The starting design was a 64-residue minibinder directed at a cupin from the Terrabacteria group, and it rested two helices and their connecting loop against the target.

Target sequence: MPVNKREDRPLTQMMVGVQRRTMLWGNSMLLAEIHIEPGGEVPLHDHPYEQIGYCIEGTFDFDIGEETHHIEAGGSWVVPSNVPHRAVATSKCFLVEVWSPARDDYKN

Starting design: MKSLEGLTKAEKIRELKKEIKETKGIIDYYLYDALPDSKDDQFMLKYNQRQLKEAKATLKEVEQ

Here is the predicted structure of the unmutated complex.
């Protein structure tokens, strides 16, 4: 599908306080919205996908490898393949993220 | 994830029971609707199972 609207895409709760809306994917990349309630945590993990994101709204602390970054609206990041990362929202967050390759577990 | 600071005993119990119910629903998703051979989905299942166990233990402690 070349284009989508958010009202046509399901919201998946990944854990308490963290929801994902996968918008679309191509052969190489997948794009999703990530919504995090204040205090919500995406726990420390890694994966083979490279991950790039942009913060539309809110603030969060982002561990990427050995560094901790404070991200605000307008901020962006790259997480290289297999680099451990962790996010903790300090206010309500709306993020847009892209993974490459297009991760199969998010294709719903 | 949700702070219980400043809540009464009854409010803590209510919030913990809500978290337990939500977490059970999330676990059901990963058991029955997600990709069973995905390592990432398996990680999410284990994480949510641990969160459920912790929330239940906290509820038991608050109810004493």
């Amino acid at each position: 599908m070349p284009v989508n609207k958010r009202e046509d895409r399901p919201l998946t709760q990944m854990m308490v306080g963290v929801q994902r809306r996968t918008m679309l994917w191509g052969n190489s990349m997948l794009l999703a919205e990530i919504h995090i309630e204040p205090g919500g945590e995406v726990p420390l993990h890694d994966h083979p996908y490279e991950q790039i994101g942009y913060c539309i709204e809110g603030t969060f602390d982002f561990d990427i490898g050995e560094e901790t970054h404070h991200i605000e609206a307008g901020g962006s990041w790259v997480v290289p393949s297999n680099v451990p990362h962790r996010a903790v929202a300090t206010s309500k967050c709306f993020l847009v993220e892209v993974w490459s390759p297009a991760r199969d577990d998010y294709k719903n | 994830m949700k702070s219980l600071e400043g809540l009464t005993k009854a409010e803590k119990i209510r919030e913990l029971k809500k978290e337990i119910k939500e977490t059970k629903g999330i676990i059901d998703y990963y058991l029955y609707d997600a990709l069973p051979d995905s390592k990432d989905d398996q990680f999410m299942l284990k994480y949510n199972q641990r969160q459920l166990k912790e929330a239940k233990a906290t509820l038991k402690e608050v109810e004493q």

The binder's Ile26, Tyr29 and Tyr30 in the first helix, with Met44 and Tyr47 in the second, covered the target's strand and loop from Thr12 to Val16. Binder Asn48 hydrogen-bonded to the backbone of target Met14, and binder Phe43 lay on target Pro43 and His45. Nearby, binder Leu35, Asp40 and Asp41 faced the target's Arg103, Asp104 and Asp105. All structures and effects reported here were predicted by computation, and real binding may differ. Each variant was built from the best design so far, called the working design, and mutations always refer to the binder.

Met1Ser with Ile26Tyr was predicted to destabilize the complex severely. Met1 had touched target Val16, and Ile26 had nestled against target Gln13, Met15 and Val16. The variant could not be placed reliably, perhaps because serine offered little nonpolar surface or tyrosine was too bulky.

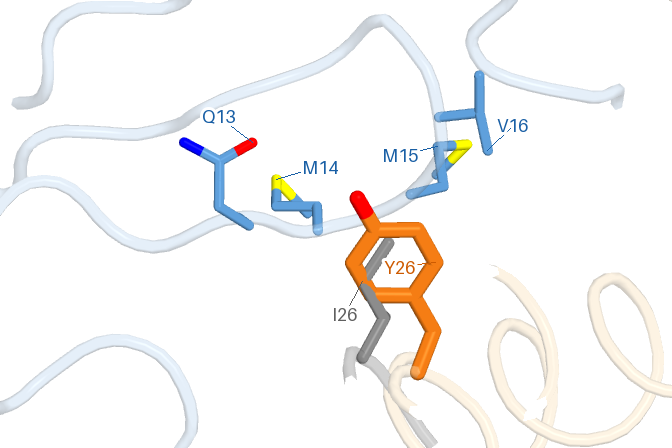
Ile26Tyr is shown near target Gln13, Met15 and Val16, with the old side chain gray, the new one orange and target residues blue. Each close-up shows one of several predicted models, with close polar atoms joined by dashes; the text counts only contacts that most of the models share.

Ile26Asn with Tyr30Ile also scored far below the working design, and its position was uncertain. The pair put a polar amide beside target Met15 and Val16 and removed the ring that had covered target Met14, plausibly weakening the hydrophobic center at two points.

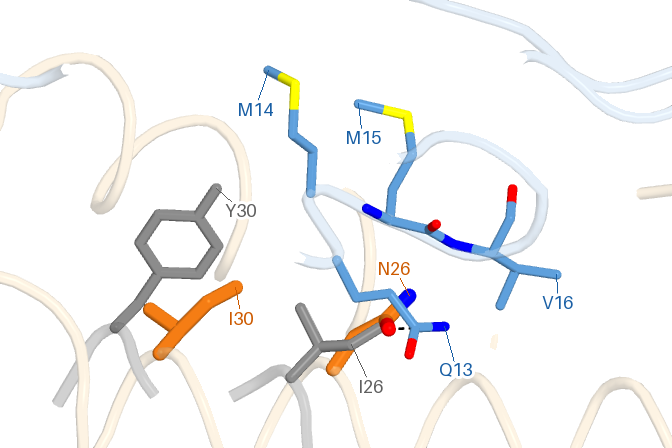
Ile26Asn and Tyr30Ile are shown beside target Gln13 to Val16.

Glu19Val, Asp33Glu and Asp40Thr left predicted affinity essentially unchanged and were not kept. Val19 still met target Val16, and position 33 remained out of steady contact. Thr40 gave up the salt bridge to target Arg103 but also removed a negative charge near target Asp105, changes that may have offset each other. Binder Tyr30 and Ser38 gained hydrogen bonds to the target's Met14 backbone and Asp105, respectively, while binder Met44 lost contact with Met14.

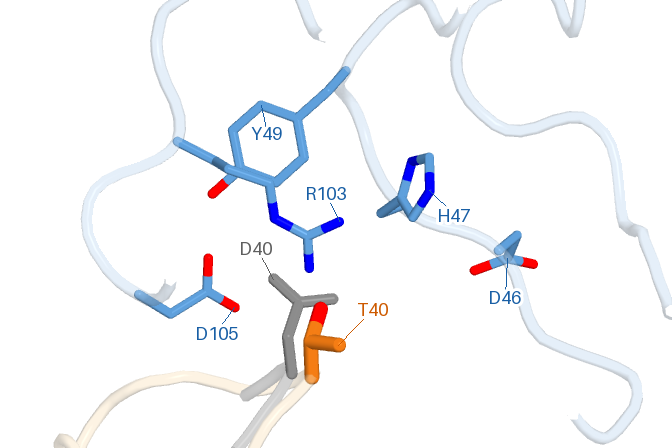
Asp40Thr is shown with target Asp46, His47, Arg103 and Asp105.

With Ile26Leu and Tyr29Glu, predicted affinity fell sharply and no dependable binding mode emerged. Leucine preserved hydrophobicity but branched differently against target Met15 and Val16, while glutamate replaced the ring on target Thr12 with a charge. Either could have spoiled the fit.

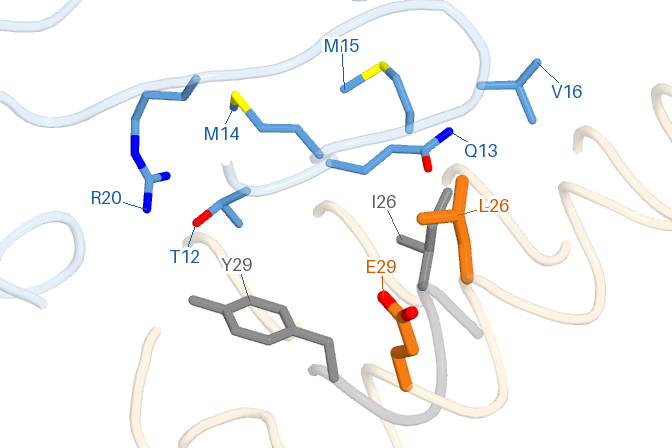
Ile26Leu and Tyr29Glu are shown with target Thr12 to Val16 and Arg20.

Ile26Val with Ser38Leu was expected to reduce affinity greatly. Valine, one carbon shorter, retained target Gln13 and Met15 but no longer reached Val16. Leu38 settled against target Asp104 and Asp105 as binder Leu35 lost both, and binder Asp40 came into contact with the like-charged Asp105. The added leucine thus seemed to displace existing packing.

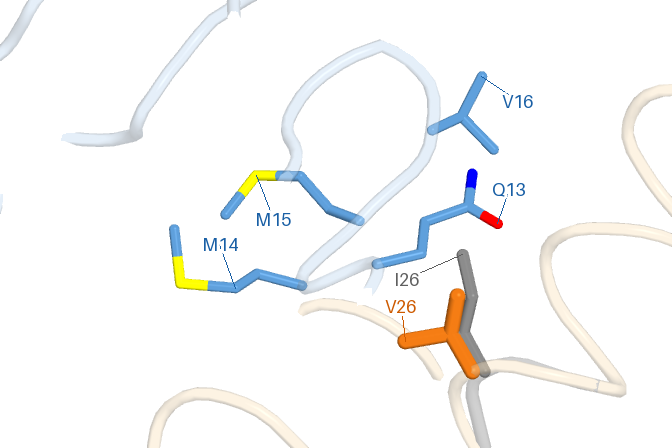
Ile26Val is shown against target Gln13 to Val16.

Glu22Asp, Thr23Ser and Tyr47His together were expected to hurt considerably, leaving the binder without a well-defined placement. Glu22 and Thr23 had only grazed the target, whereas Tyr47 had lain across target Met15 and Pro43. The smaller, more polar histidine was therefore a plausible cause, although it was not tested alone.

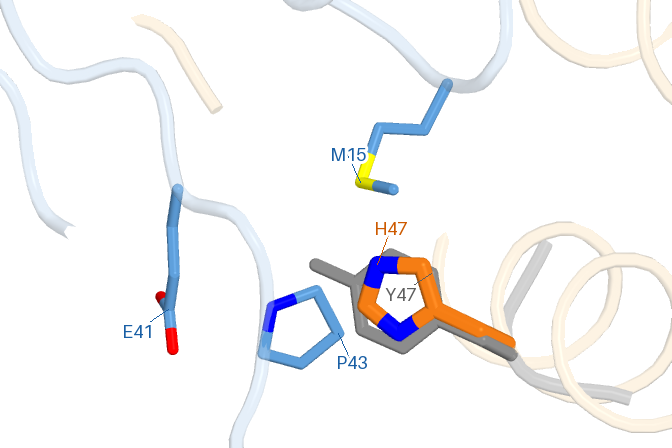
Tyr47His is shown with target Met15, Glu41 and Pro43.

A steep fall in predicted affinity accompanied Thr23Trp, Ile26Val and Asn48Ile, and the model found no convincing arrangement. The variant introduced a large ring near target Val16, shortened a central side chain and removed the amide that had bonded to the target's Met14 backbone.

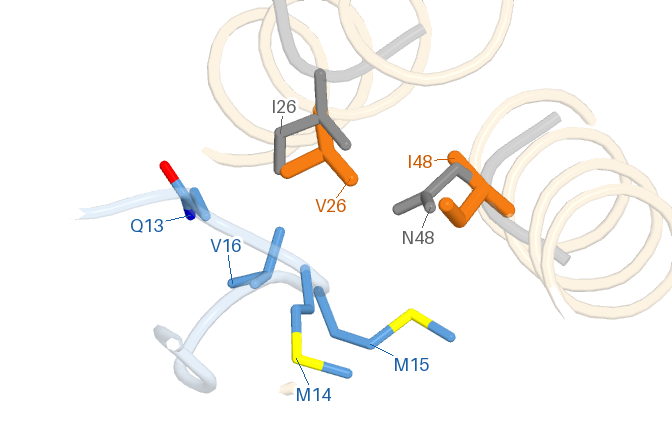
Ile26Val and Asn48Ile are shown along target Gln13 to Val16.

Leu35Ile with Asn48Ile was predicted to be strongly destabilizing, again without a trustworthy pose. Ile35 changed the shape presented to target Asp104 and Asp105. Ile48 could not replace the side-chain hydrogen bond to target Met14, and covering a backbone polar group without a partner is generally costly.

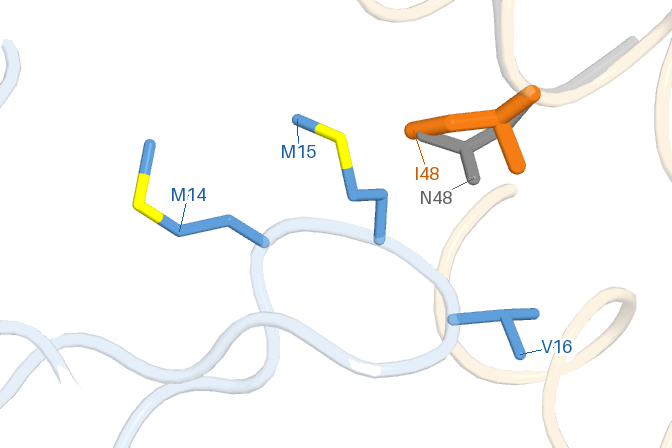
Asn48Ile is shown beside target Met14, Met15 and Val16.

The variant carrying Met1Val, Ser38Leu and Asp41Ser scored far lower, and its docking was unresolved. It shortened a side chain touching target Val16 and removed a negative charge near target Asp105, but also placed leucine beside that carboxylate. Both variants containing Leu38 had fared poorly, suggesting that a bulky nonpolar group did not suit this spot.

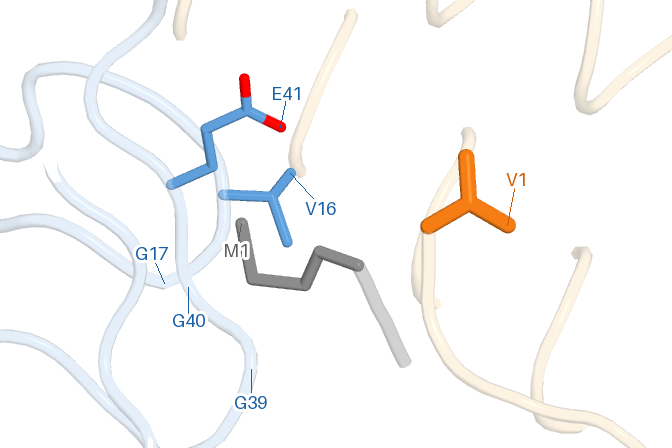
Met1Val is shown near target Val16, Gly17 and Gly39 to Glu41.

Tyr32Lys, Leu35Asp and Asp40Leu were expected to reduce affinity drastically, and no reliable complex was modelled. Tyr32 had made no steady contact. Asp35 brought a negative charge to where leucine had met target Asp104 and Asp105, inviting repulsion, while Leu40 could not pair with target Arg103.

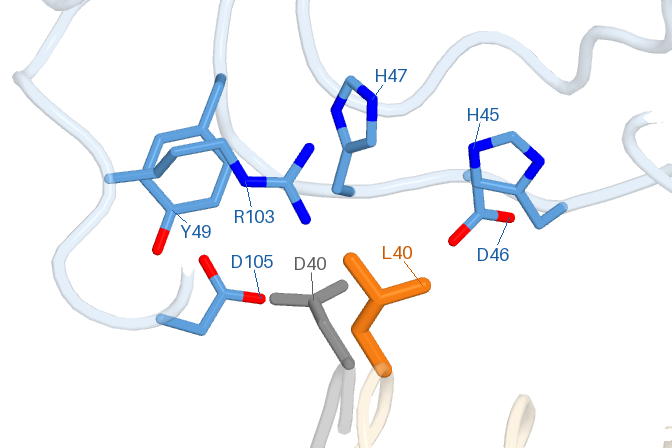
Asp40Leu is shown among target His45, Asp46, His47, Arg103 and Asp105.

With Gly25Ser and Asp41Asn, predicted affinity rose clearly, and this variant became the working design. Asp41 had pressed against the like-charged target Asp105; neutral asparagine only brushed it, probably relieving repulsion. Binder Ser38 now lay against Asp105 and hydrogen-bonded to it, and binder Tyr30 bonded to the target's Met14 backbone, while binder Met44 lost its Met14 contact. The same bonds had appeared earlier without a net gain, so they were unlikely to be the whole explanation. Ser25 made no steady target contact but may have steadied the helix relative to glycine.

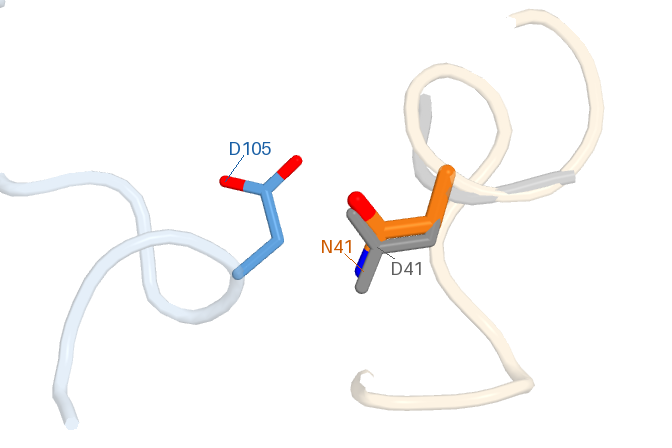
Asp41Asn is shown next to target Asp105.

Ser38Asp with Tyr47Ile scored far below the new working design and could not be positioned with confidence. Asp38 replaced a hydrogen-bond donor to target Asp105 with a like charge, and Ile47 removed the flat ring from target Met15 and Pro43.

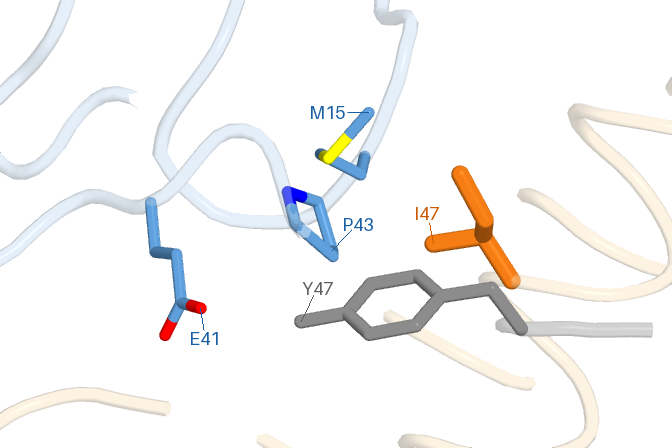
Tyr47Ile is shown with target Met15, Glu41 and Pro43.

Ile26Val, Tyr29Thr and Leu35Phe were expected to hurt badly. Val26 again fell short of target Val16, Thr29 lost target Thr12, and Phe35 failed to hold target Asp104 and Asp105. Binder Ser38 also let go of Asp105. Binder Met44 regained target Met14, apparently too little to compensate.

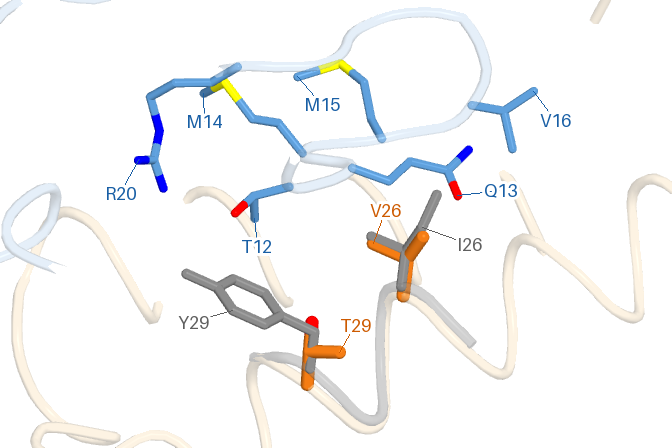
Ile26Val and Tyr29Thr are shown with target Thr12 to Val16 and Arg20.

For Glu22His with Asn41Tyr, the prediction was a heavily destabilized complex of uncertain geometry. Glu22 had barely reached target Gln13 and Val16, and Asn41 had only skimmed target Asp105. The new rings may have crowded these edges, but such light contacts did not explain so large a loss.

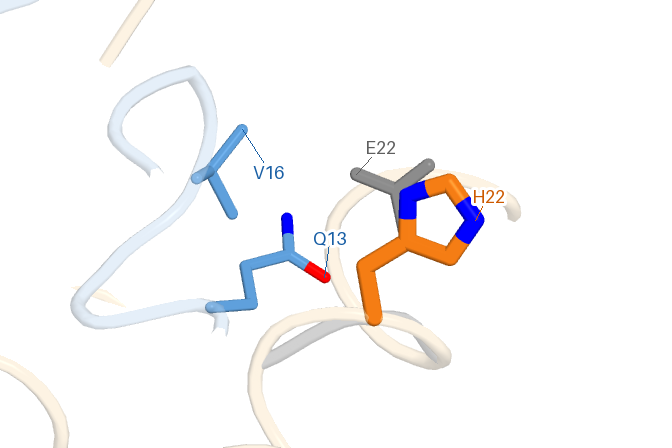
Glu22His is shown near target Gln13 and Val16, with the variant laid onto the earlier design's pose.

Lys2Arg, Lys18Asp and Glu54Leu were expected to enhance affinity clearly, and all three entered the working design. Lys2 had made no steady contact, but Arg2 lay on target Val16 and formed a salt bridge with target Glu37, consistent with arginine's reach and broad charged tip. Binder Glu22 gained packing and a hydrogen bond with target Gln13, and binder Glu19 rested on Val16. Asp18 and Leu54 stayed off the target, so Arg2 offered the most direct explanation, though indirect effects could not be excluded.

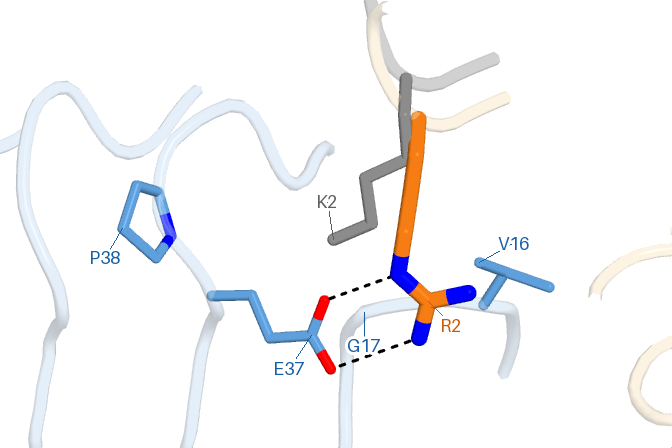
Lys2Arg is shown with target Val16, Gly17, Glu37 and Pro38.

Glu19Asp with Tyr47Trp scored plainly below this working design. Trp47 kept target Met15 and Pro43 and added target Glu41, but the shorter Asp19 scarcely reached target Val16. Binder Arg2 lost both Val16 and its salt bridge to target Glu37, losses that may have outweighed the larger ring's coverage.

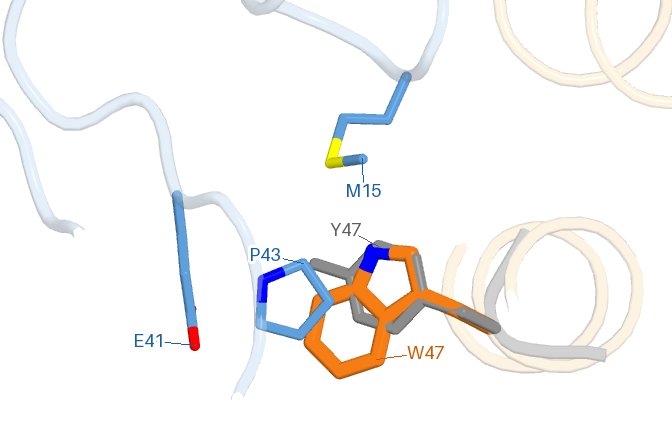
Tyr47Trp is shown against target Met15, Glu41 and Pro43.

Predicted affinity fell steeply with Arg2Lys and Asp40His, and the binder had no secure placement. The pair removed the arginine that had reached target Val16 and Glu37 and the carboxylate paired with target Arg103. Lys2 and Thr40 had each been tolerated in earlier designs, so histidine's bulk or the combined loss may have been responsible.

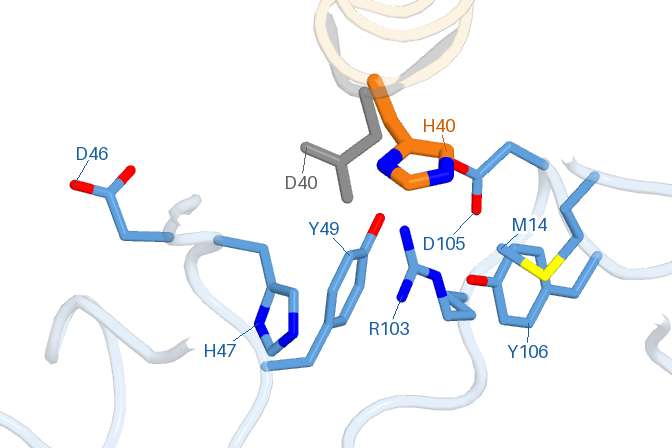
Asp40His is shown among target Asp46, His47, Arg103, Asp105 and Tyr106.

The best design overall carried Lys2Arg, Lys18Asp, Gly25Ser, Asp41Asn and Glu54Leu. It scored far above the starting design, and its confidently predicted interface also included a salt bridge from binder Lys39 to target Asp46.

Final design: MRSLEGLTKAEKIRELKDEIKETKSIIDYYLYDALPDSKDNQFMLKYNQRQLKLAKATLKEVEQ

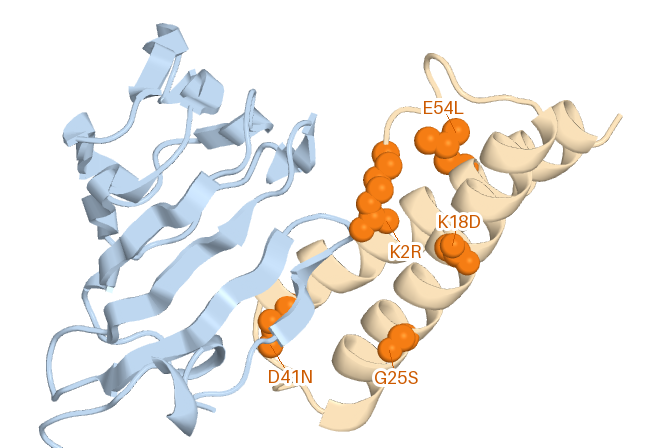
The whole final complex is shown with the target pale blue, the binder pale orange and side chains that differ from the start as orange spheres.

The predictions favored a closely fitted cover over the target's Thr12 to Val16 and Pro43, although mutations were never tested singly. On the binder, this meant isoleucine at 26, tyrosines at 29, 30 and 47, and an amide at 48 to bond with the target backbone, supported by the unvaried Phe43 and Met44. Every variant that altered Ile26, Tyr47 or Asn48 scored lower. At one edge, the predictions favored Arg2 reaching target Glu37, with Glu19 and Glu22 long enough to meet target Val16 and Gln13. At the other, they favored Leu35, a small hydrogen-bond donor at 38 and neutral Asn41 beside target Asp104 and Asp105, with Asp40 facing target Arg103, although threonine was tolerated there. They disfavored reshaping the central side chains, negative charge at 35, 38 or 41, and bulky groups at 38, 40 or 41.